The target is an ester cyclase from Chloroflexota.

Target sequence: MRIETNRAIARYVAEAVWNQGRLDVIDEVFAPGFVNHDPSAHQVRNAKALKRWIERLRIAFPDMHMTIEDLIAEHDRVVVRWKWTGTHTGFYGSIPPSYNAVTLHGVTIERFVEGKIAEAWWSYDGSAMMLQIGAFPVAMEAGR

Starting minibinder sequence: MEKFTEEDRAQIAKIKKGLSERYKAAKEADDDEAAARLQNELYVLKARLSGLRKGTLSRSYVMESLREEHPEILAE

Predicted structure:
């Protein structure tokens, strides 16, 4: 398996899926039985759940954008260091738009099998988005 | 824009009507939690139809998602 092919697929997923919302690309480039590990979104365990999660984000943040800050490939692994931005102009579940800007940074490790993403591990601050949109205003708005 | 069948259009219309009626009932009952949830469901429907028009969501994804999320309305 060529490291350059895996790197190209990781770039394609960022652009097509995350930045353009083409969720059917997940079926194209993710392996059957894809397993997702996200400690901040533990229900997002497979490709179907990942599509719904990205859809939920794009509904709430229609202008969302993932920027790849680093892309490191070795053997069957690709490590993506990313920045994600968006403006909360849509509903996030039952949370109405706050119109706040959000920025997240994180790292995702992807394991490839035969040129398809078979497994992913996510590491980012899972509460940061909710704090930035004001959904958990307890400490920052004491006395309100 | 991906073409809908007559059956797809009928199911979408039924879901939109059913959600709208449930939303109105929740508002009349002062059930703020139900009203917020139903408003989000209507917003999701609108967003999915927009994604289909723009070519970012497939017909199969949209219809499968709606059928899975609204079986009670479709059974009526």
């Amino acid at each position: 398996m060529r490291i350059e092919t895996n790197r190209a697929i990781a770039r394609y997923v960022a652009e097509a899926v995350w930045n353009q919302g083409r969720l059917d690309v997940i079926d194209e480039v993710f392996a059957p039985g894809f397993v997702n590990h996200d400690p901040s979104a533990h229900q997002v365990r497979n490709a179907k759940a990942l599509k719904r999660w990205i859809e939920r984000l794009r509904i709430a943040f229609p202008d969302m954008h993932m920027t790849i800050e680093d892309l490191i490939a070795e053997h069957d692994r690709v490590v993506v260091r990313w920045k994600w931005t968006g403006t909360h102009t849509g509903f996030y579940g039952s949370i109405p738009p706050s119109y706040n800007a959000v920025t997240l940074h994180g790292v995702t490790i992807e394991r490839f099998v035969e040129g398809k993403i078979a497994e992913a591990w996510w590491s980012y601050d899972g509460s940061a988005m909710m704090l930035q949109i004001g959904a958990f205003p307890v400490a920052m708005e004491a006395g309100r | 824009m991906e073409k809908f069948t007559e059956e797809d259009r009928a199911q979408i219309a039924k879901i939109k009507k059913g959600l709208s009626e449930r939303y109105k009932a929740a508002k009349e009952a002062d059930d703020d939690e139900a009203a917020a949830r139903l408003q989000n469901e209507l917003y999701v429907l609108k967003a999915r139809l927009s994604g289909l028009r723009k070519g970012t969501l497939s017909r199969s994804y949209v219809m499968e998602s709606l059928r899975e999320e609204h079986p009670e309305i479709l059974a009526e």

Every structure and every effect on binding described here is predicted by computation, not measured.

## Step 1: V44->I/R48->Y

Both substitutions fall in helix 2 of the starting binder, the initial working design. V44 rests against target I59, while R48 forms a salt bridge with target E55, close to the target's positively charged R52. The variant is predicted to bind much more weakly and is set aside. It has no reliable bound arrangement, possibly because tyrosine cannot replace the charge pairing with E55, although the larger isoleucine may contribute.

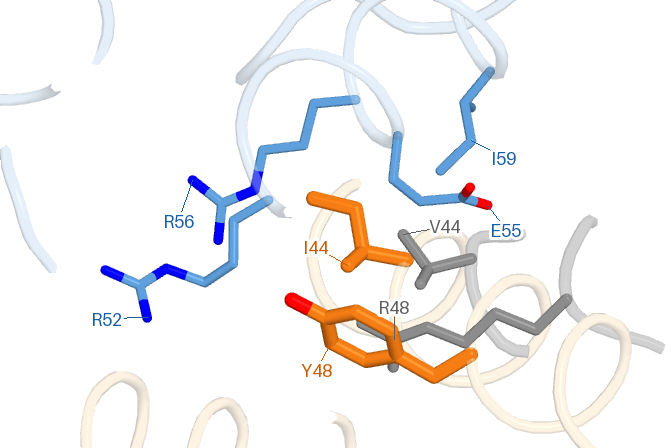
Binder substitutions V44->I/R48->Y, with old side chains in gray, new ones in orange, and target R52, E55, R56 and I59 in blue. Dashes in these pictures mark polar contacts in a single prediction; a bond that most other predictions lack is treated as absent in the text.

## Step 2: R48->L/E69->D

Leucine replaces binder R48, the partner of target E55, and aspartate replaces E69 in helix 3, which only grazes target R52. Together they are computed to be strongly unfavorable, and neither is kept. The binder cannot be placed with confidence. A plausible cause is that leucine offers only hydrocarbon to an acidic group.

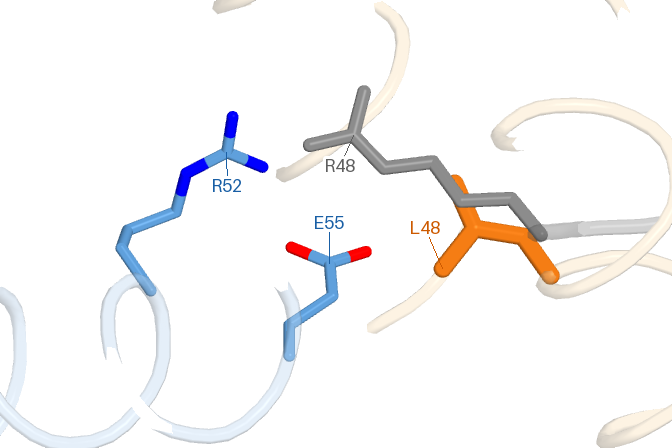
Binder R48->L beside target R52 and E55.

## Step 3: N40->G/V44->I/R48->Y

The substitutions of step 1, facing target I59 and E55, return alongside glycine at binder N40, a helix 2 residue lying against target F91 and G93. This combination is predicted to diminish binding sharply and is discarded. No dependable complex emerges. Glycine removes a contacting side chain and tends to loosen helices, so it probably does nothing to offset the missing salt bridge.

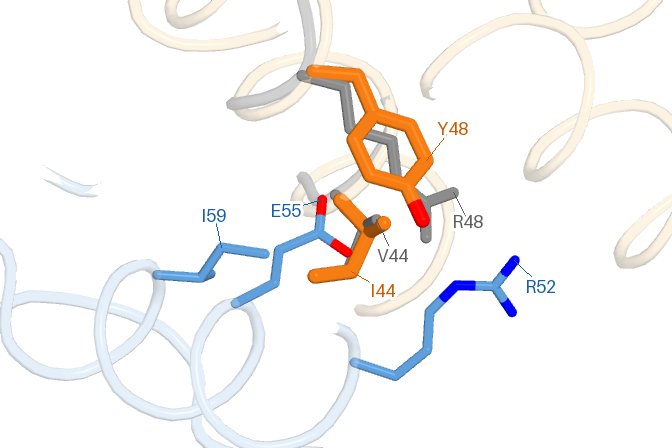
Binder V44->I/R48->Y, overlaid on the earlier design's pose, near target R52, E55 and I59.

## Step 4: A36->L/R48->H

In binder helix 2, A36, which just reaches target S94, becomes leucine, and R48, paired with target E55, becomes histidine. Far weaker binding is predicted, so the working design stands. The variant's placement is uncertain. Histidine is shorter than arginine and mostly neutral, which likely makes it a poor partner for E55, but its effect cannot be separated from that of leucine.

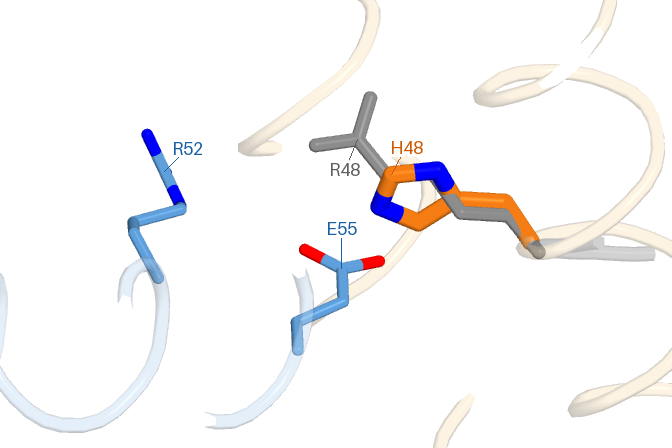
Binder R48->H, superimposed on the earlier pose, with target R52 and E55.

## Step 5: A36->T/A47->V/L57->F

Three binder side chains grow: A36 at the edge of target S94, A47 against target I59, and the loop residue L57 against target L23. The set is predicted to be very harmful and is dropped. Crowding at these nonpolar contacts is conceivable, as is a helix weakened by β-branched residues, but there is no trustworthy bound structure to distinguish these explanations.

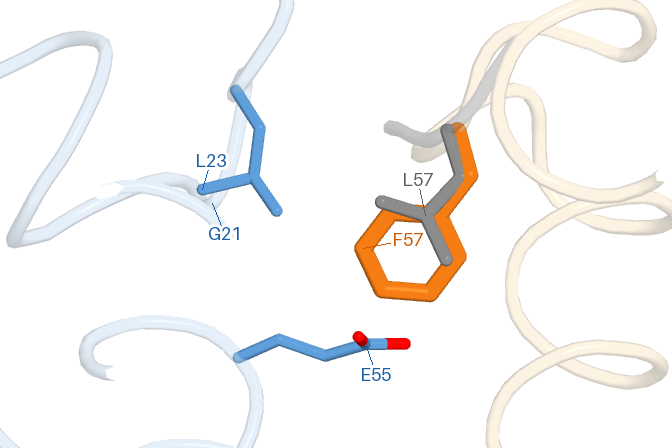
Binder L57->F, placed on the earlier pose, near target G21, L23 and E55.

## Step 6: Y61->F/E68->R

Both positions lie in binder helix 3. Y61 contacts target L23, K51 and E55 and hydrogen-bonds to R52 and E55, while E68 forms salt bridges with target K48 and R52. The pair is computed to be highly unfavorable and is not retained. No clear binding mode remains. Phenylalanine lacks the hydrogen-bonding hydroxyl, and arginine brings positive charge to a positive patch, so either could be responsible.

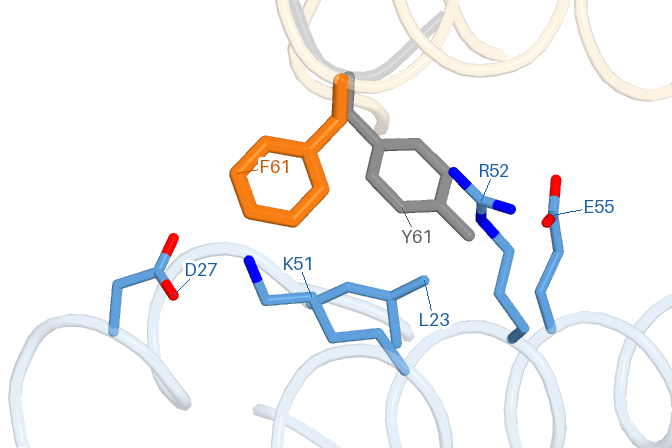
Binder Y61->F, overlaid on the earlier pose, among target L23, D27, K51, R52 and E55.

## Step 7: Y43->V

Binder Y43, in helix 2, lies against target I59, G90 and F91. With valine in its place, the design is predicted to bind far more weakly, and tyrosine stays. The complex is no longer well defined, which suggests that the starting design depends on a large side chain covering this nonpolar patch.

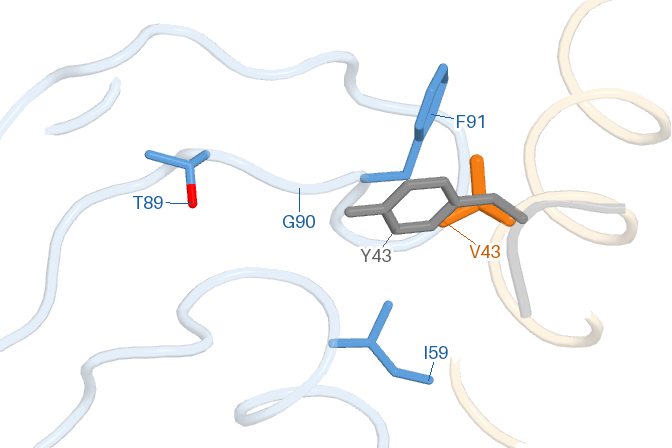
Binder Y43->V, set on the earlier pose, facing target I59, T89, G90 and F91.

## Step 8: L57->K

Lysine replaces L57, the binder loop residue that touches target L23. This single substitution is predicted to diminish binding greatly and is rejected. The variant finds no convincing position on the target, probably because a charged, flexible side chain is a poor replacement in a contact between leucines.

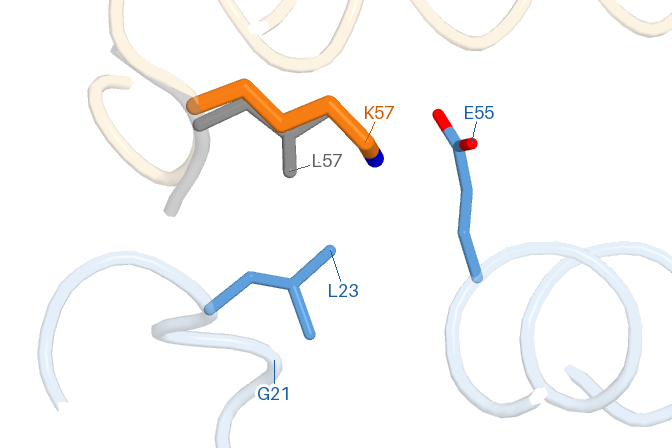
Binder L57->K with target G21, L23 and E55.

## Step 9: N40->G/Y43->E/R48->Y

Along binder helix 2, these substitutions alter N40 beside target F91 and G93, Y43 over target I59, G90 and F91, and R48 opposite target E55. The computed effect is strongly unfavorable, leaving the working design unchanged. The bound arrangement is unresolved. Losing both the aromatic cover and the salt bridge, with no evident replacement for either, is a likely explanation.

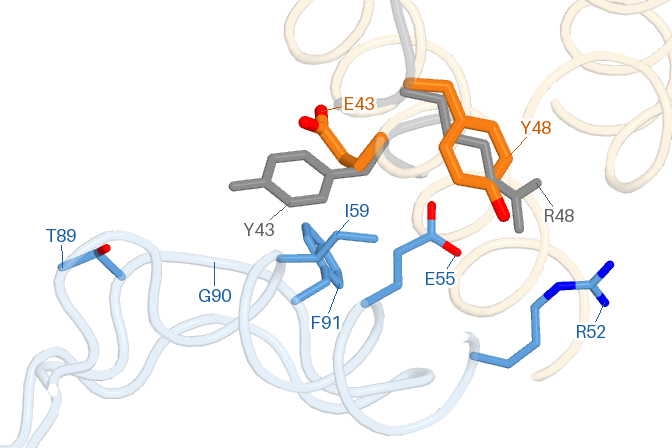
Binder Y43->E/R48->Y, superimposed on the earlier pose, near target R52, E55, I59 and F91.

## Step 10: Q11->E

Binder Q11 sits in helix 1 and makes no lasting contact with the target. Changing it to glutamate is predicted to be harmless, but brings no clear gain and is not carried forward. E11 also stays out of the interface, which presumably explains why the added charge matters little.

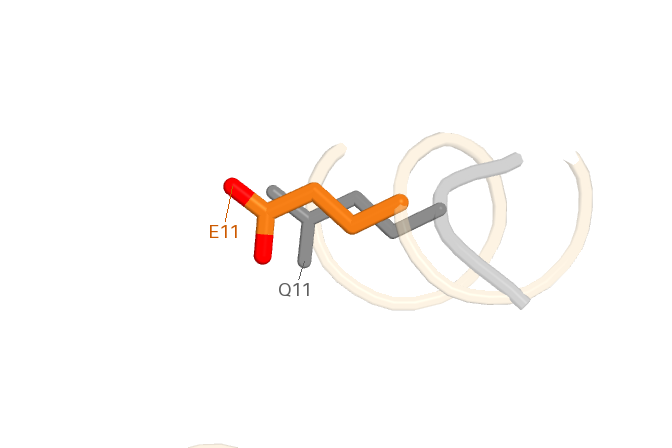
Binder Q11->E, with no target residue near enough to be shown.

## Step 11: R48->K

Lysine preserves the positive charge of binder R48, which lies against target E55 and forms a salt bridge with it. The variant is predicted to bind much more weakly, so arginine remains. No reliable complex is obtained. Charge alone therefore appears insufficient, and the position may need the longer reach or the flat, hydrogen-bonding guanidinium group of arginine. That reading also fits the earlier tyrosine, leucine and histidine variants.

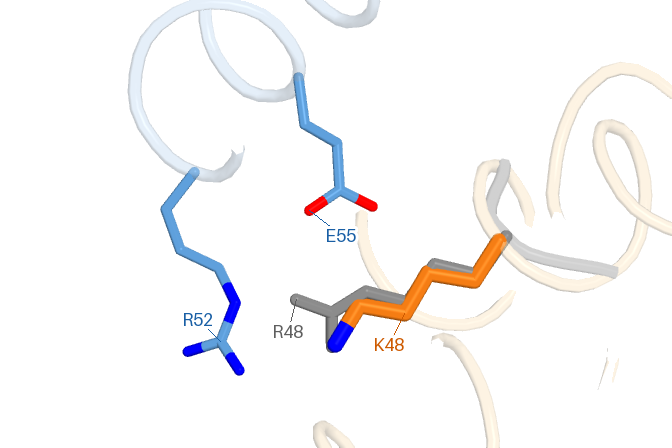
Binder R48->K, overlaid on the earlier pose, opposite target R52 and E55.

## Step 12: S65->V/E68->D

In binder helix 3, S65 hydrogen-bonds to target R52, and E68 pairs with target K48 and R52. Predicted binding is essentially unchanged by the two substitutions, and they are not adopted. V65 now leans on R52, while D68 rests against it and preserves the salt bridges. Binder R48 also no longer sits close to that like charge. These adjustments may roughly balance the lost hydrogen bond.

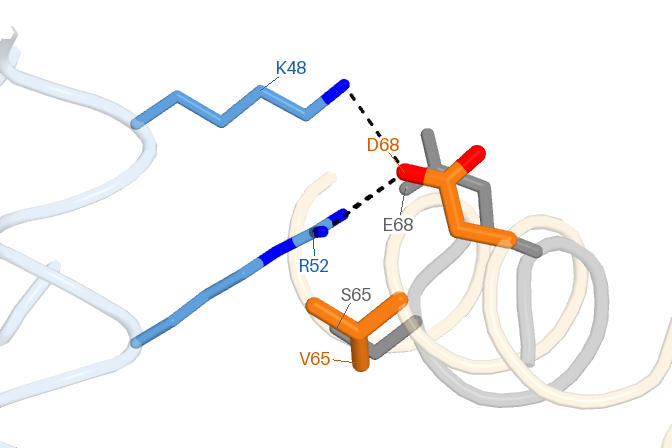
Binder S65->V/E68->D beside target K48 and R52.

## Step 13: Y43->M/A47->W/E69->Y

Methionine replaces binder Y43 over target I59, G90 and F91. Aromatic residues replace binder A47, which touches I59, and E69, which brushes target R52. The combination is predicted to be severely harmful and is abandoned. Without a credible bound structure the cause is uncertain, though tryptophan may be too large for the space that alanine occupies.

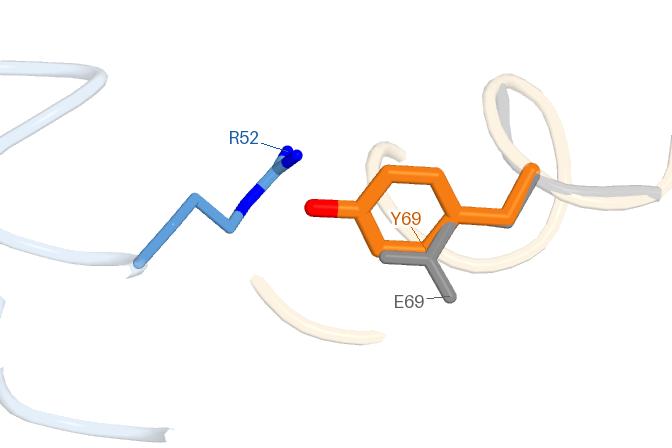
Binder E69->Y, placed on the earlier pose, next to target R52.

## Step 14: N40->F/Y43->D

Binder N40, against target F91 and G93, becomes phenylalanine. One helical turn away, Y43, against target I59, G90 and F91, becomes aspartate. The variant is predicted to bind more tightly and becomes the working design.

F40 spreads across target R56, I59, F91, Y92 and G93, whereas D43 only skims I59 and F91. Elsewhere, binder A36 gains contact with target F91, binder R37 meets target S94, and binder S58 makes a backbone hydrogen bond with target D24. The new ring seems to take over coverage of the nonpolar patch, which would explain why tyrosine is dispensable here but not in step 7. Neither substitution is tested alone, so the gain belongs to the pair.

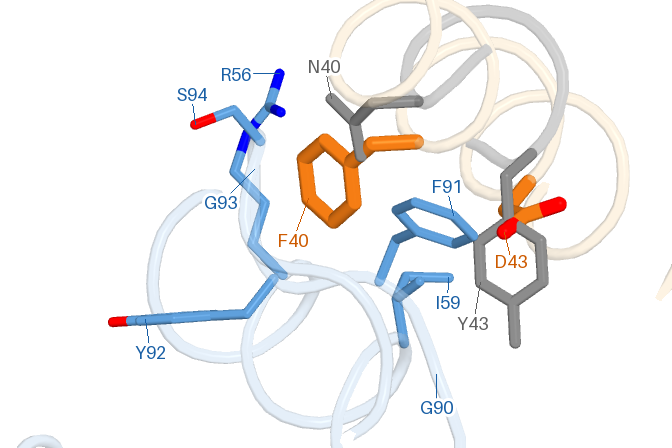
Binder N40->F/Y43->D against target R56, I59 and the loop from G90 to S94.

## Step 15: E41->Q/Y61->W/E69->Q

In the new working design, binder E41 in helix 2 forms a salt bridge with target R56, and E69 pairs with target R52 and R56. Binder Y61 lies against target L23, K51 and E55, hydrogen-bonding to the last. Replacing all three is computed to be very unfavorable, and none of the substitutions is kept. The binding mode becomes uncertain, perhaps because the amides give up charge pairing or because tryptophan fits the tyrosine site poorly.

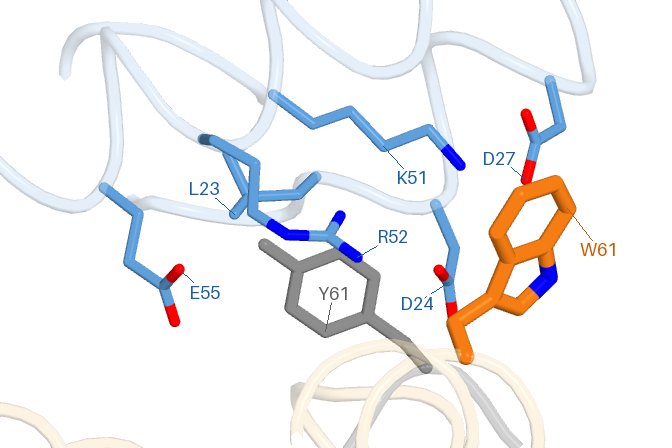
Binder Y61->W, superimposed on the earlier pose, among target L23, D24, D27, K51, R52 and E55.

## Step 16: F40->V/L57->A

Two nonpolar binder residues shrink: F40, which spans target R56, I59 and F91 through G93, and L57, which meets target L23. The pair is predicted to diminish binding markedly, so the larger residues stay. The binder has no settled placement, consistent with too little hydrophobic contact at one or both sites.

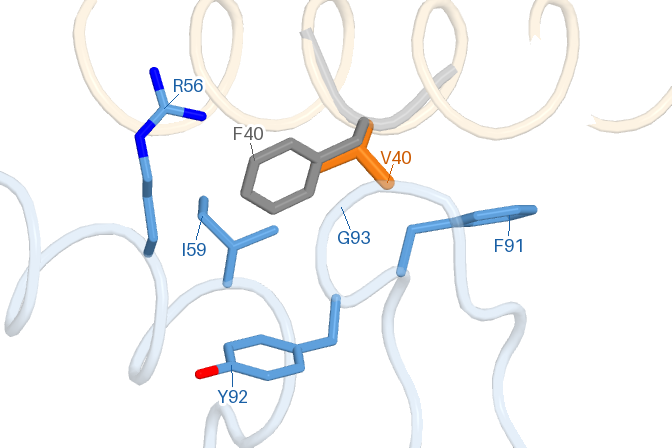
Binder F40->V, set on the earlier pose, with target R56, I59, F91, Y92 and G93.

## Step 17: D43->N

Binder D43, in marginal contact with target I59 and F91, is exchanged for its neutral amide counterpart. The substitution is predicted to be very harmful, and aspartate is retained. N43 touches the same residues just as lightly, so the contacts do not explain the loss.

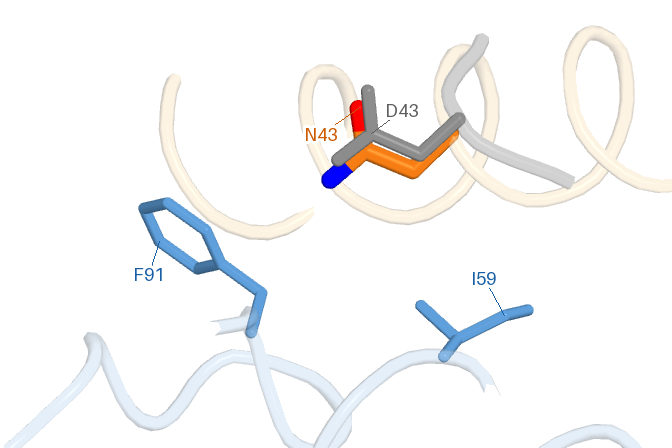
Binder D43->N near target I59 and F91.

## Step 18: E69->D

Binder E69, which forms salt bridges with target R52 and R56, is shortened by one methylene group. This is predicted to boost binding, and D69 joins the working design. It keeps the bridge to R52 but loses the one to R56, so added contacts cannot account for the gain. The shorter side chain may give up less flexibility on pairing. Its benefit here also suggests that R48->L drives the loss in step 2, although the surrounding sequence differs.

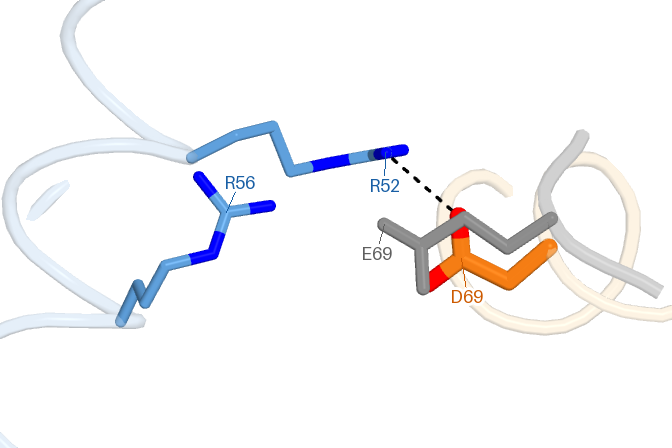
Binder E69->D opposite target R52 and R56.

## Step 19: R37->F/L52->Y/E68->D

In binder helix 2, R37 now only brushes target G93 and S94, and L52 has no persistent target contact. In helix 3, E68 pairs with target K48 and R52. The three substitutions are together predicted to be helpful and are carried forward. F37 settles against G93 and S94, Y52 remains off the interface, and D68 maintains the salt bridges. Fuller contact between the ring and the target loop is a plausible source of the gain, but no substitution is isolated.

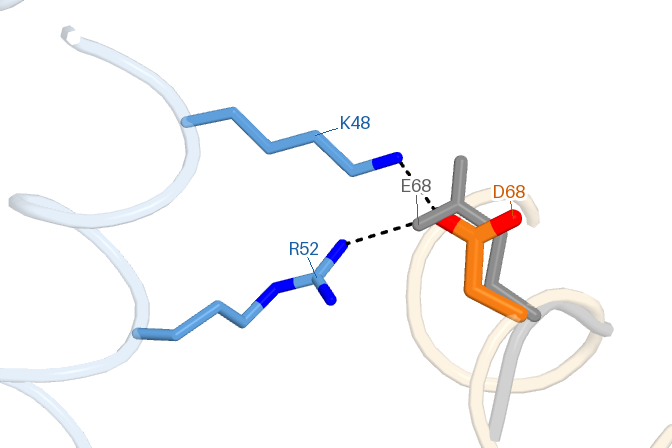
Binder E68->D with target K48 and R52.

## What the predictions favor

The best design overall carries R37->F/N40->F/Y43->D/L52->Y/E68->D/E69->D. It is predicted to bind much more tightly than the starting design, and its interface is modelled with confidence.

Final sequence: MEKFTEEDRAQIAKIKKGLSERYKAAKEADDDEAAAFLQFELDVLKARLSGYRKGTLSRSYVMESLRDDHPEILAE

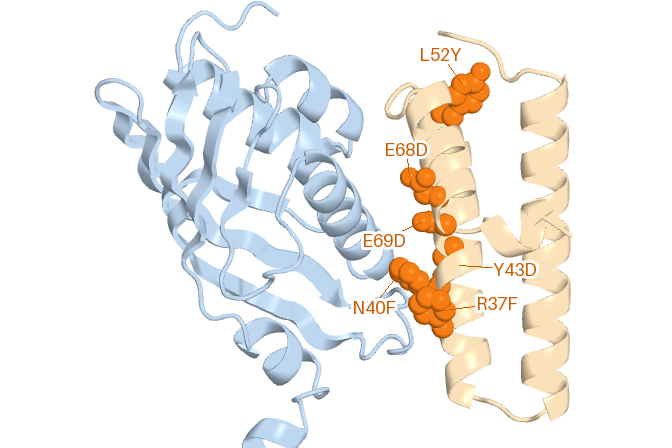
The whole final complex, with the target in pale blue, the binder in pale orange, and side chains that differ from the start as orange spheres.

The predictions favor aromatic cover over target I59 and the loop around F91. Binder F40 supplies it, supported by A36, F37, Q39 and V44. Variants with no ring at either position 40 or 43 fare poorly. With F40 present, aspartate is strongly preferred to asparagine at 43, for reasons that remain unclear.

Along the target's charged helix, the predictions favor complementary charges of particular shapes. Binder position 48 needs arginine opposite target E55, and even lysine is a poor substitute. Acidic residues at binder 68 and 69 suit the basic patch of target K48 and R52. Aspartate is preferred at 69, while either acid forms the salt bridges at 68.

Around target L23, the favored design keeps binder L57 and Y61, with the tyrosine also hydrogen-bonding to target R52 and E55, and binder S58 to target D24. Lysine at 57 is best avoided. Resizing L57, replacing Y61, enlarging A47 and neutralizing or reversing the binder's interface acids also accompany large predicted losses, although each of these is tested only in combination with other substitutions.